How does an antibody grip a surface where a run of aspartates shares space with arginines and exposed hydrophobic side chains? Burying a charge means stripping away its water, so the binder has to offer something in return. That is the problem posed by this site on a multi-ubiquitin domain-containing protein from Actinomycetes.

The target sequence: MAPTTPTSLRIVIDGTAFATHDVDQEAAALLRLAGRDPKNFDLFLLKKNGVEEKIGDNQIVNLRDDEEFVSRKKIRFTIDGESHNTYDDDQTAVALLLLAGVDPSGYDLARILPAGGTEQFRDEQIVSIKNGDEFVTAKHVGGVA

The starting antibody Fv: VH: QVQLQESGPGLVKPSETLSLTCTVSGFYVSDDKWHWVRQAPGKGLEWLGVIKHGGKTHYNTPFTSRLTISVDTSKNQFSLKLSSVTAADTAVYYCARSDDRYLSHWGQGTLVTVSS VL: EIVLTQSPDFQSVTPKEKVTITCRASQSVGSYLHWYQQKPDQSPKLLIKHASTLESGIPSRFSGSGSGTDFTLTINSLEAEDAATYYCQQFDEYPLTFGQGTKLEIK

Computed backbone of the complex, before any changes:
Amino acid sequence: MAPTTPTSLRIVIDGTAFATHDVDQEAAALLRLAGRDPKNFDLFLLKKNGVEEKIGDNQIVNLRDDEEFVSRKKIRFTIDGESHNTYDDDQTAVALLLLAGVDPSGYDLARILPAGGTEQFRDEQIVSIKNGDEFVTAKHVGGVA
Amino acid sequence: QVQLQESGPGLVKPSETLSLTCTVSGFYVSDDKWHWVRQAPGKGLEWLGVIKHGGKTHYNTPFTSRLTISVDTSKNQFSLKLSSVTAADTAVYYCARSDDRYLSHWGQGTLVTVSS
Amino acid sequence: EIVLTQSPDFQSVTPKEKVTITCRASQSVGSYLHWYQQKPDQSPKLLIKHASTLESGIPSRFSGSGSGTDFTLTINSLEAEDAATYYCQQFDEYPLTFGQGTKLEIK
Repeated sequence: MAPTTPTSLRIVIDGTAFATHDVDQEAAALLRLAGRDPKNFDLFLLKKNGVEEKIGDNQIVNLRDDEEFVSRKKIRFTIDGESHNTYDDDQTAVALLLLAGVDPSGYDLARILPAGGTEQFRDEQIVSIKNGDEFVTAKHVGGVA
Repeated sequence: QVQLQESGPGLVKPSETLSLTCTVSGFYVSDDKWHWVRQAPGKGLEWLGVIKHGGKTHYNTPFTSRLTISVDTSKNQFSLKLSSVTAADTAVYYCARSDDRYLSHWGQGTLVTVSS
Repeated sequence: EIVLTQSPDFQSVTPKEKVTITCRASQSVGSYLHWYQQKPDQSPKLLIKHASTLESGIPSRFSGSGSGTDFTLTINSLEAEDAATYYCQQFDEYPLTFGQGTKLEIK
């Protein structure tokens, strides 16, 4: 026991209350306390005015009684081998092409399937992004004549 | 549990801006996707737009020049502004939530009448 | 944009009978097609999500089927409270679109 703090603190993570005696904790430790894998979630401090402040995984949080936190799943994926993160798991194919730095009028987006092959998307089609997804861009074949 | 409630003026003059707010309870407005849908009297449902995480929006084609959807995280609200209204914009306006690409929760709706 | 065409526009049916409502999409929406029920002066209520999955709390007499472009909502053994307008809605592509609605009356 560390006798530097005689009372326990109450904090709330994703609506669930937790008690702790350690007032200085890493965000990753708080995520684990809430049952979240720090590799797949980010922690946010929810201020009383509703503003959310992102907390880095290795950032040490000096806890206050009745502080509220929320966790958000981050989705990791690649486009043409480049890594990206998002909390928005439903984006248009056009948005993903722009994120990759290509002109949507000249390129198509495809997901690489685990079994091989690709799944191609229309520009306005919504793409549900899963962690570990790999996308490629491909220039349109031939010109319009 | 999750509840959505529309609020705003029920009467708007032509050429003015229609402004509505949806108050969210039981969930954080920053966590999901938030939609506006309307229904003219005796007519079908018409999707207006959505705002997603990071403030990203999509608007139905006829409304791209007139519609703004925004979020106020401090009040746990999202809002609709529709400019240059006409009688054709008279409708019941609904706010709705989506997760996993279906509209799971709807507000009760609020009638907005555009009258000269 | 994706046009959803429902059939019929209106149907008057005797209680306890089976009703079939169809929704045809102008292009494939995969399984991202949903059904809503709207009673007079009420908000729409989700019935069927992702073509065939019954929403929690919805009676088992409702079912959905189809994929791609052709979808069906089936109501087995109609009840008086099923008098409503029914809408299909796609969430495969922006803008999101609804069918024109099917008004169902019980005789």

All structures and binding effects here come from computation, not experiment. HC and LC mark the antibody's heavy and light chains, each numbered sequentially.

## Arginine at HC 56

What does HC K56R do to a lysine that only grazes target D88 and Q91? The design scores about level with the start, which remains the reference. Arginine forms a salt bridge with D88, but this apparently adds little.

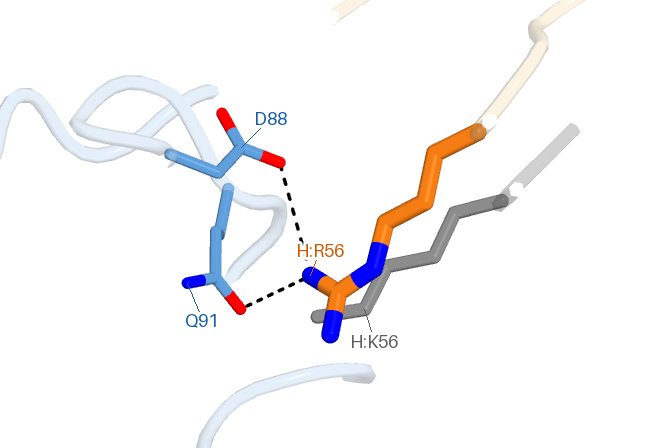
HC K56R beside target D88 and Q91, with the old side chain gray, the new one orange and target residues blue. Each close-up shows one of several predicted models, with close polar atoms joined by dashes; only those that persist from model to model count as bonds in the text.

## Edits in both CDR3 loops

HC R101 lies against target D90 and I126 and hydrogen-bonds to S128, while LC E93 pairs with target R122. How do HC R101T and LC E93R fare together?

They score below the reference. The pose shifts, threonine scarcely reaches S128, and the new arginine pairs with target E124 but sits near R122. Lost reach and charge repulsion could both contribute.

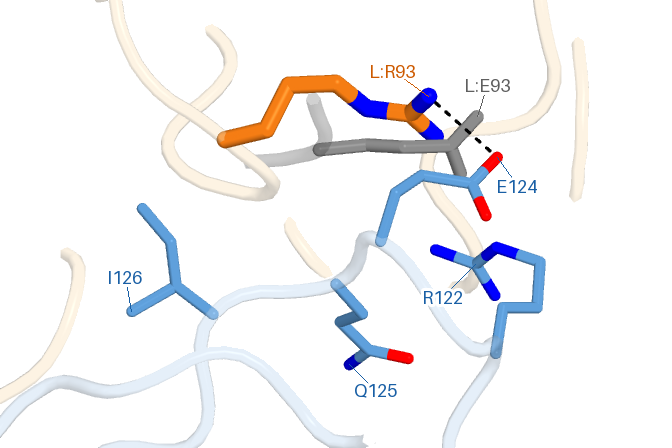
LC E93R with target R122, E124, Q125 and I126.

## Lysine at HC 53

What happens when HC H53K replaces a histidine resting against target Y87? The design is predicted to bind better and becomes the reference. Lysine only brushes target R72 and Y87, while HC K56 settles against target D88. Extra positive charge may suit the nearby aspartates, though the new lysine's own contacts here do not explain the gain.

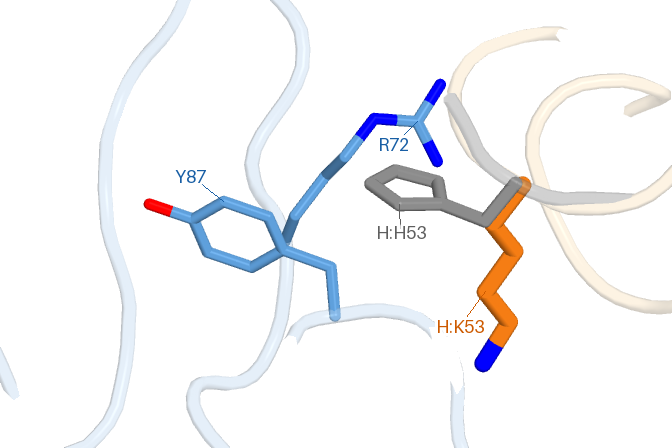
HC H53K near target R72 and Y87, with the old binder laid onto the new pose.

## A pair of phenylalanines

HC K56 now forms a salt bridge with target D88, and LC S28 skims target R122. What comes of HC K56F with LC S28F?

The pair is computed to be unfavorable. The HC ring meets target Y87 and D88, while the LC ring hardly engages R122. Trading a charge pair for a ring beside a carboxylate may be the cost.

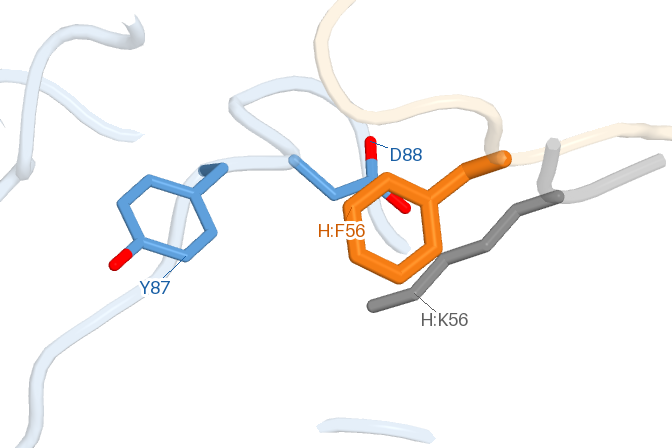
HC K56F with target Y87 and D88.

## Replacing two acids

HC D32 has no stable target contact, whereas LC E93 pairs with target R122 and touches E124. What if HC D32Y and LC E93Q remove both charges?

This design scores above the reference, and both edits carry forward. Glutamine hydrogen-bonds to R122, tyrosine finds no lasting partner, and HC D31 gains a salt bridge with target R36. Less negative charge may suit this acidic site, but neither edit can be credited alone.

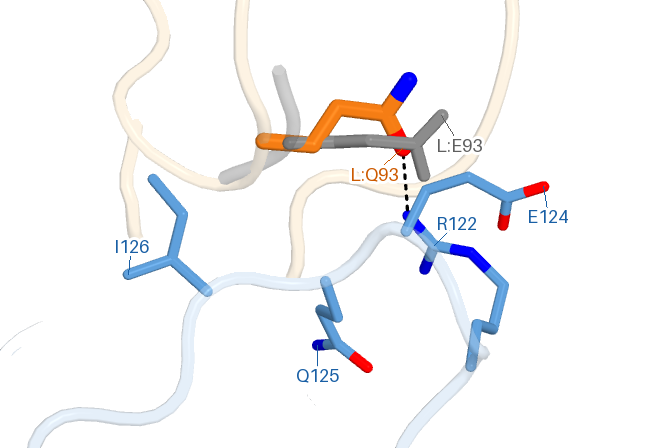
LC E93Q among target R122, E124, Q125 and I126.

## Lysine at HC 101

HC R101 lies along target I126 and hydrogen-bonds to its backbone and to S128. Does HC R101K make a difference?

Predicted binding is essentially unchanged, and the reference stays. Lysine loses the S128 bond but keeps the I126 interactions, suggesting that either long, positive side chain can serve.

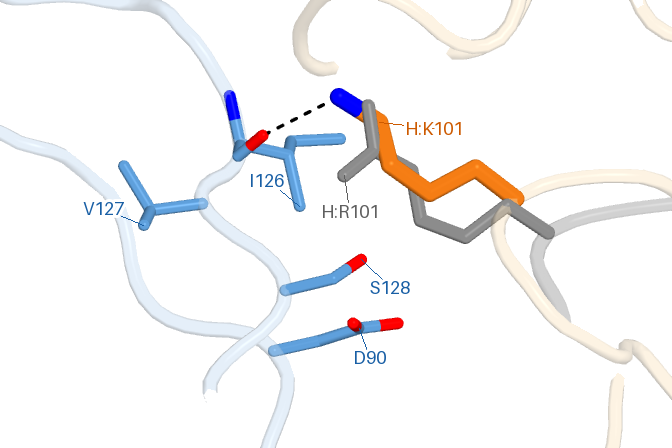
HC R101K with target D90, I126 and S128.

## Reversing the charge at HC 33

HC K33 forms salt bridges with target D89 and D90. Where does HC K33D leave the design?

It scores about the same, so the edit is not kept. Aspartate faces like charges at target D88, D89 and D90, but HC K52 picks up a salt bridge with D90, which may compensate.

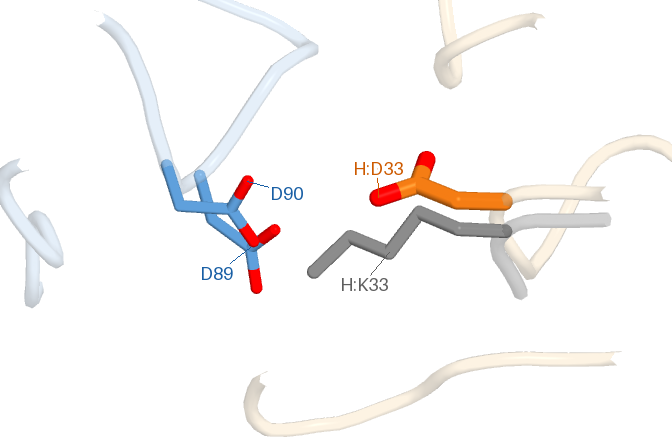
HC K33D beside target D89 and D90.

## Two lysines in CDR-H2

HC K52 pairs with target D88 and hydrogen-bonds to the D90 backbone, while HC K56 now just grazes D88. What is the effect of HC K52Y plus HC K56R?

The design is predicted to bind worse. Tyrosine hydrogen-bonds to D90 and arginine pairs with D88, but HC K53 loses a salt bridge it makes with target D89 in the reference. Since HC K56R alone was neutral earlier, losing HC K52 is the likelier cause.

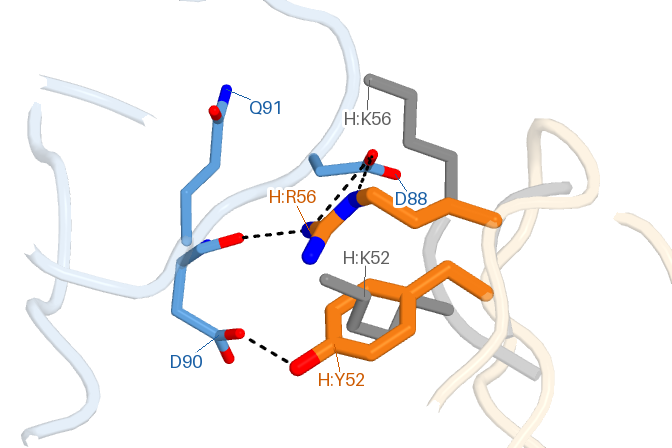
HC K52Y and HC K56R with target D88, D90 and Q91.

## Asparagine at HC 101

What does HC R101N do in place of the arginine that bonds to target I126 and S128? It scores far below the reference. Asparagine holds no steady contact with the target, probably because it is too short. With no accompanying edit, the loss traces to this position.

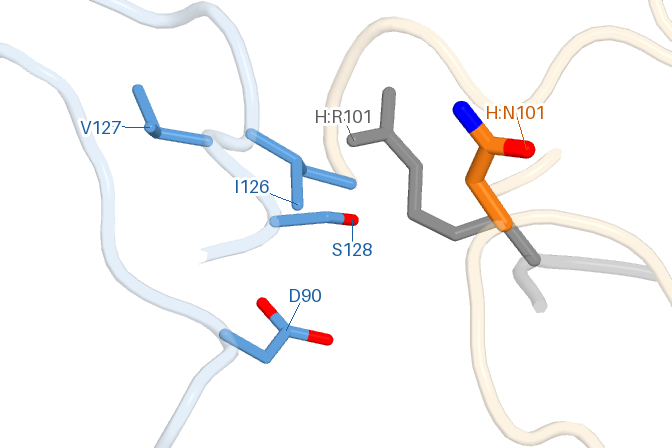
HC R101N with target D90, I126 and S128.

## Hydrophobic residues in CDR-L3

LC D92 pairs with target R122 and hydrogen-bonds to Q125, and LC L96 brushes target I126. How do LC D92L and LC L96W compare?

They are computed to be strongly unfavorable. Leucine keeps a backbone hydrogen bond to I126 but gives up the polar side-chain bonds. Tryptophan adds little contact, and LC F91 loses its hold on I126. The missing carboxylate, the added bulk or both could be responsible.

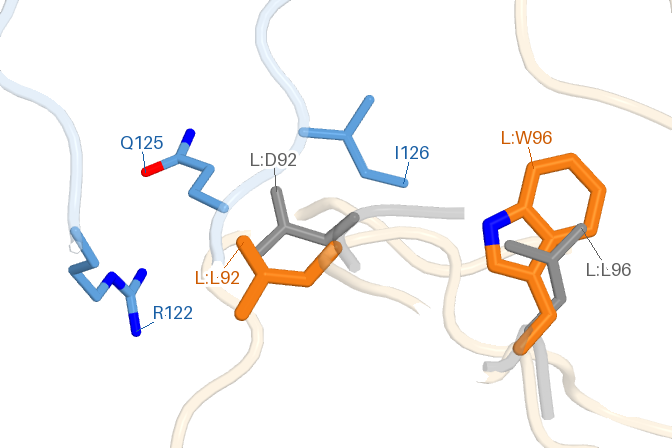
LC D92L and LC L96W with target R122, Q125 and I126.

## Serine and tyrosine

HC R101 reaches target I126 and S128, and LC Q93 hydrogen-bonds to target R122. What follows from HC R101S with LC Q93Y?

The design is predicted to bind far worse. Tyrosine spreads across target R122, E124 and Q125, but serine has no stable partner and LC D92 loses its salt bridge. Shortening HC 101 is the likely main cost, as with asparagine.

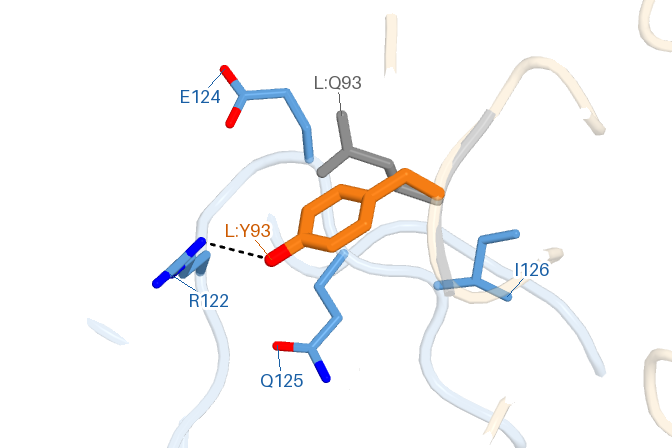
LC Q93Y with target R122, E124, Q125 and I126.

## Two amides

What if HC K52Q and HC R101N replace the lysine paired with target D88 and the arginine lying along target I126? The design scores below the reference. Glutamine keeps the bond to the target D90 backbone without the salt bridge, and asparagine again lacks steady contact. HC R101N alone could account for the drop.

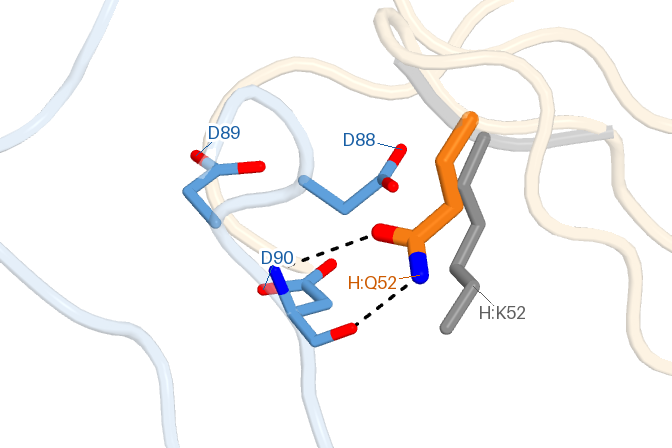
HC K52Q beside target D88, D89 and D90.

## The edge of CDR-H2

HC G55 only skims target R72, and HC H58 has no regular target partner. How does HC G55A with HC H58E turn out?

The pair is computed to be favorable and becomes the reference. Neither residue gains a contact, although HC K56 again rests against target D88. Alanine might restrain the loop, but the contacts leave the gain unexplained.

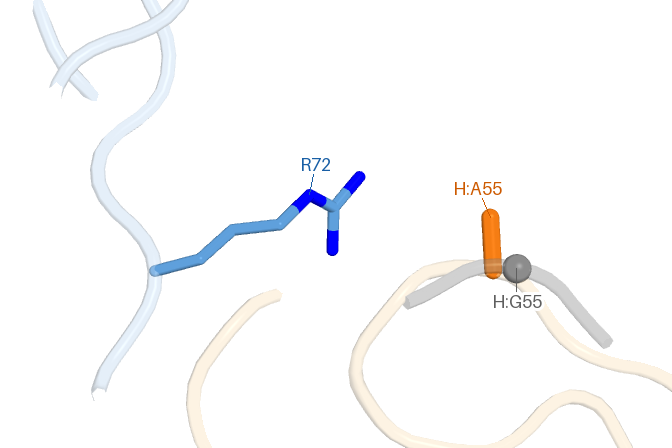
HC G55A near target R72.

## Tryptophan and glutamine

HC R101 spans target D90, I126 and S128, while LC D92 bonds to target R122 and Q125. What do HC R101W and LC D92Q bring?

They score far below the reference. Tryptophan leans on S128 without arginine's hydrogen bonds, and glutamine loses the R122 salt bridge and the Q125 hydrogen bond. Simple contact seems a poor substitute for these polar interactions, though the edits cannot be separated.

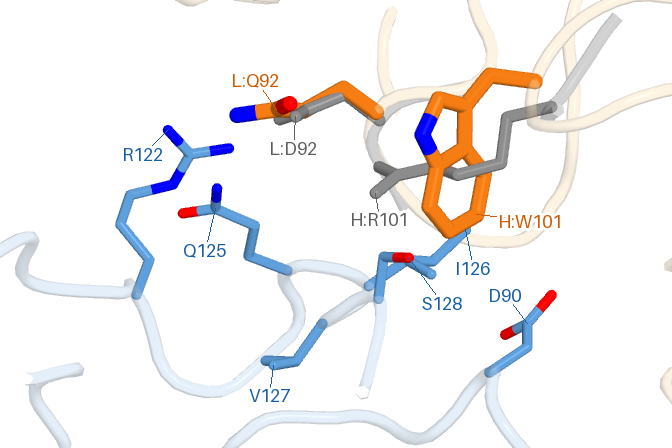
LC D92Q and HC R101W with target D90, R122, Q125, I126 and S128.

## What this target wants

The best design carries HC D32Y, H53K, G55A and H58E with LC E93Q. It is predicted to bind far better than the start, with a confidently modelled interface.

Its sequence: VH: QVQLQESGPGLVKPSETLSLTCTVSGFYVSDYKWHWVRQAPGKGLEWLGVIKKGAKTEYNTPFTSRLTISVDTSKNQFSLKLSSVTAADTAVYYCARSDDRYLSHWGQGTLVTVSS VL: EIVLTQSPDFQSVTPKEKVTITCRASQSVGSYLHWYQQKPDQSPKLLIKHASTLESGIPSRFSGSGSGTDFTLTINSLEAEDAATYYCQQFDQYPLTFGQGTKLEIK

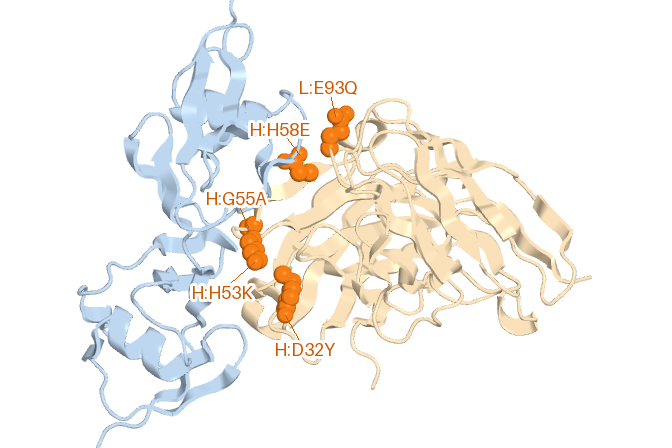
The final complex, with the target pale blue, the binder pale orange and side chains that differ from the start as orange spheres.

The predictions most clearly favor a long, positive hydrogen-bond donor at HC 101, arginine or lysine, reaching the backbone of target I126. LC F91 and Y94 supply aromatic contacts to the same isoleucine. Nearby, the favored combination is aspartate at LC 92, facing target R122 and Q125, and neutral glutamine at LC 93, though that evidence comes from paired edits.

Opposite target D88 to D90, the predictions favor lysines at HC 52 and 53, while HC 33 tolerates even charge reversal. They argue against short side chains at HC 101 and, less certainly, against aromatics at HC 52, 56 or 101, arginine at LC 93 and removing the acid at LC 92.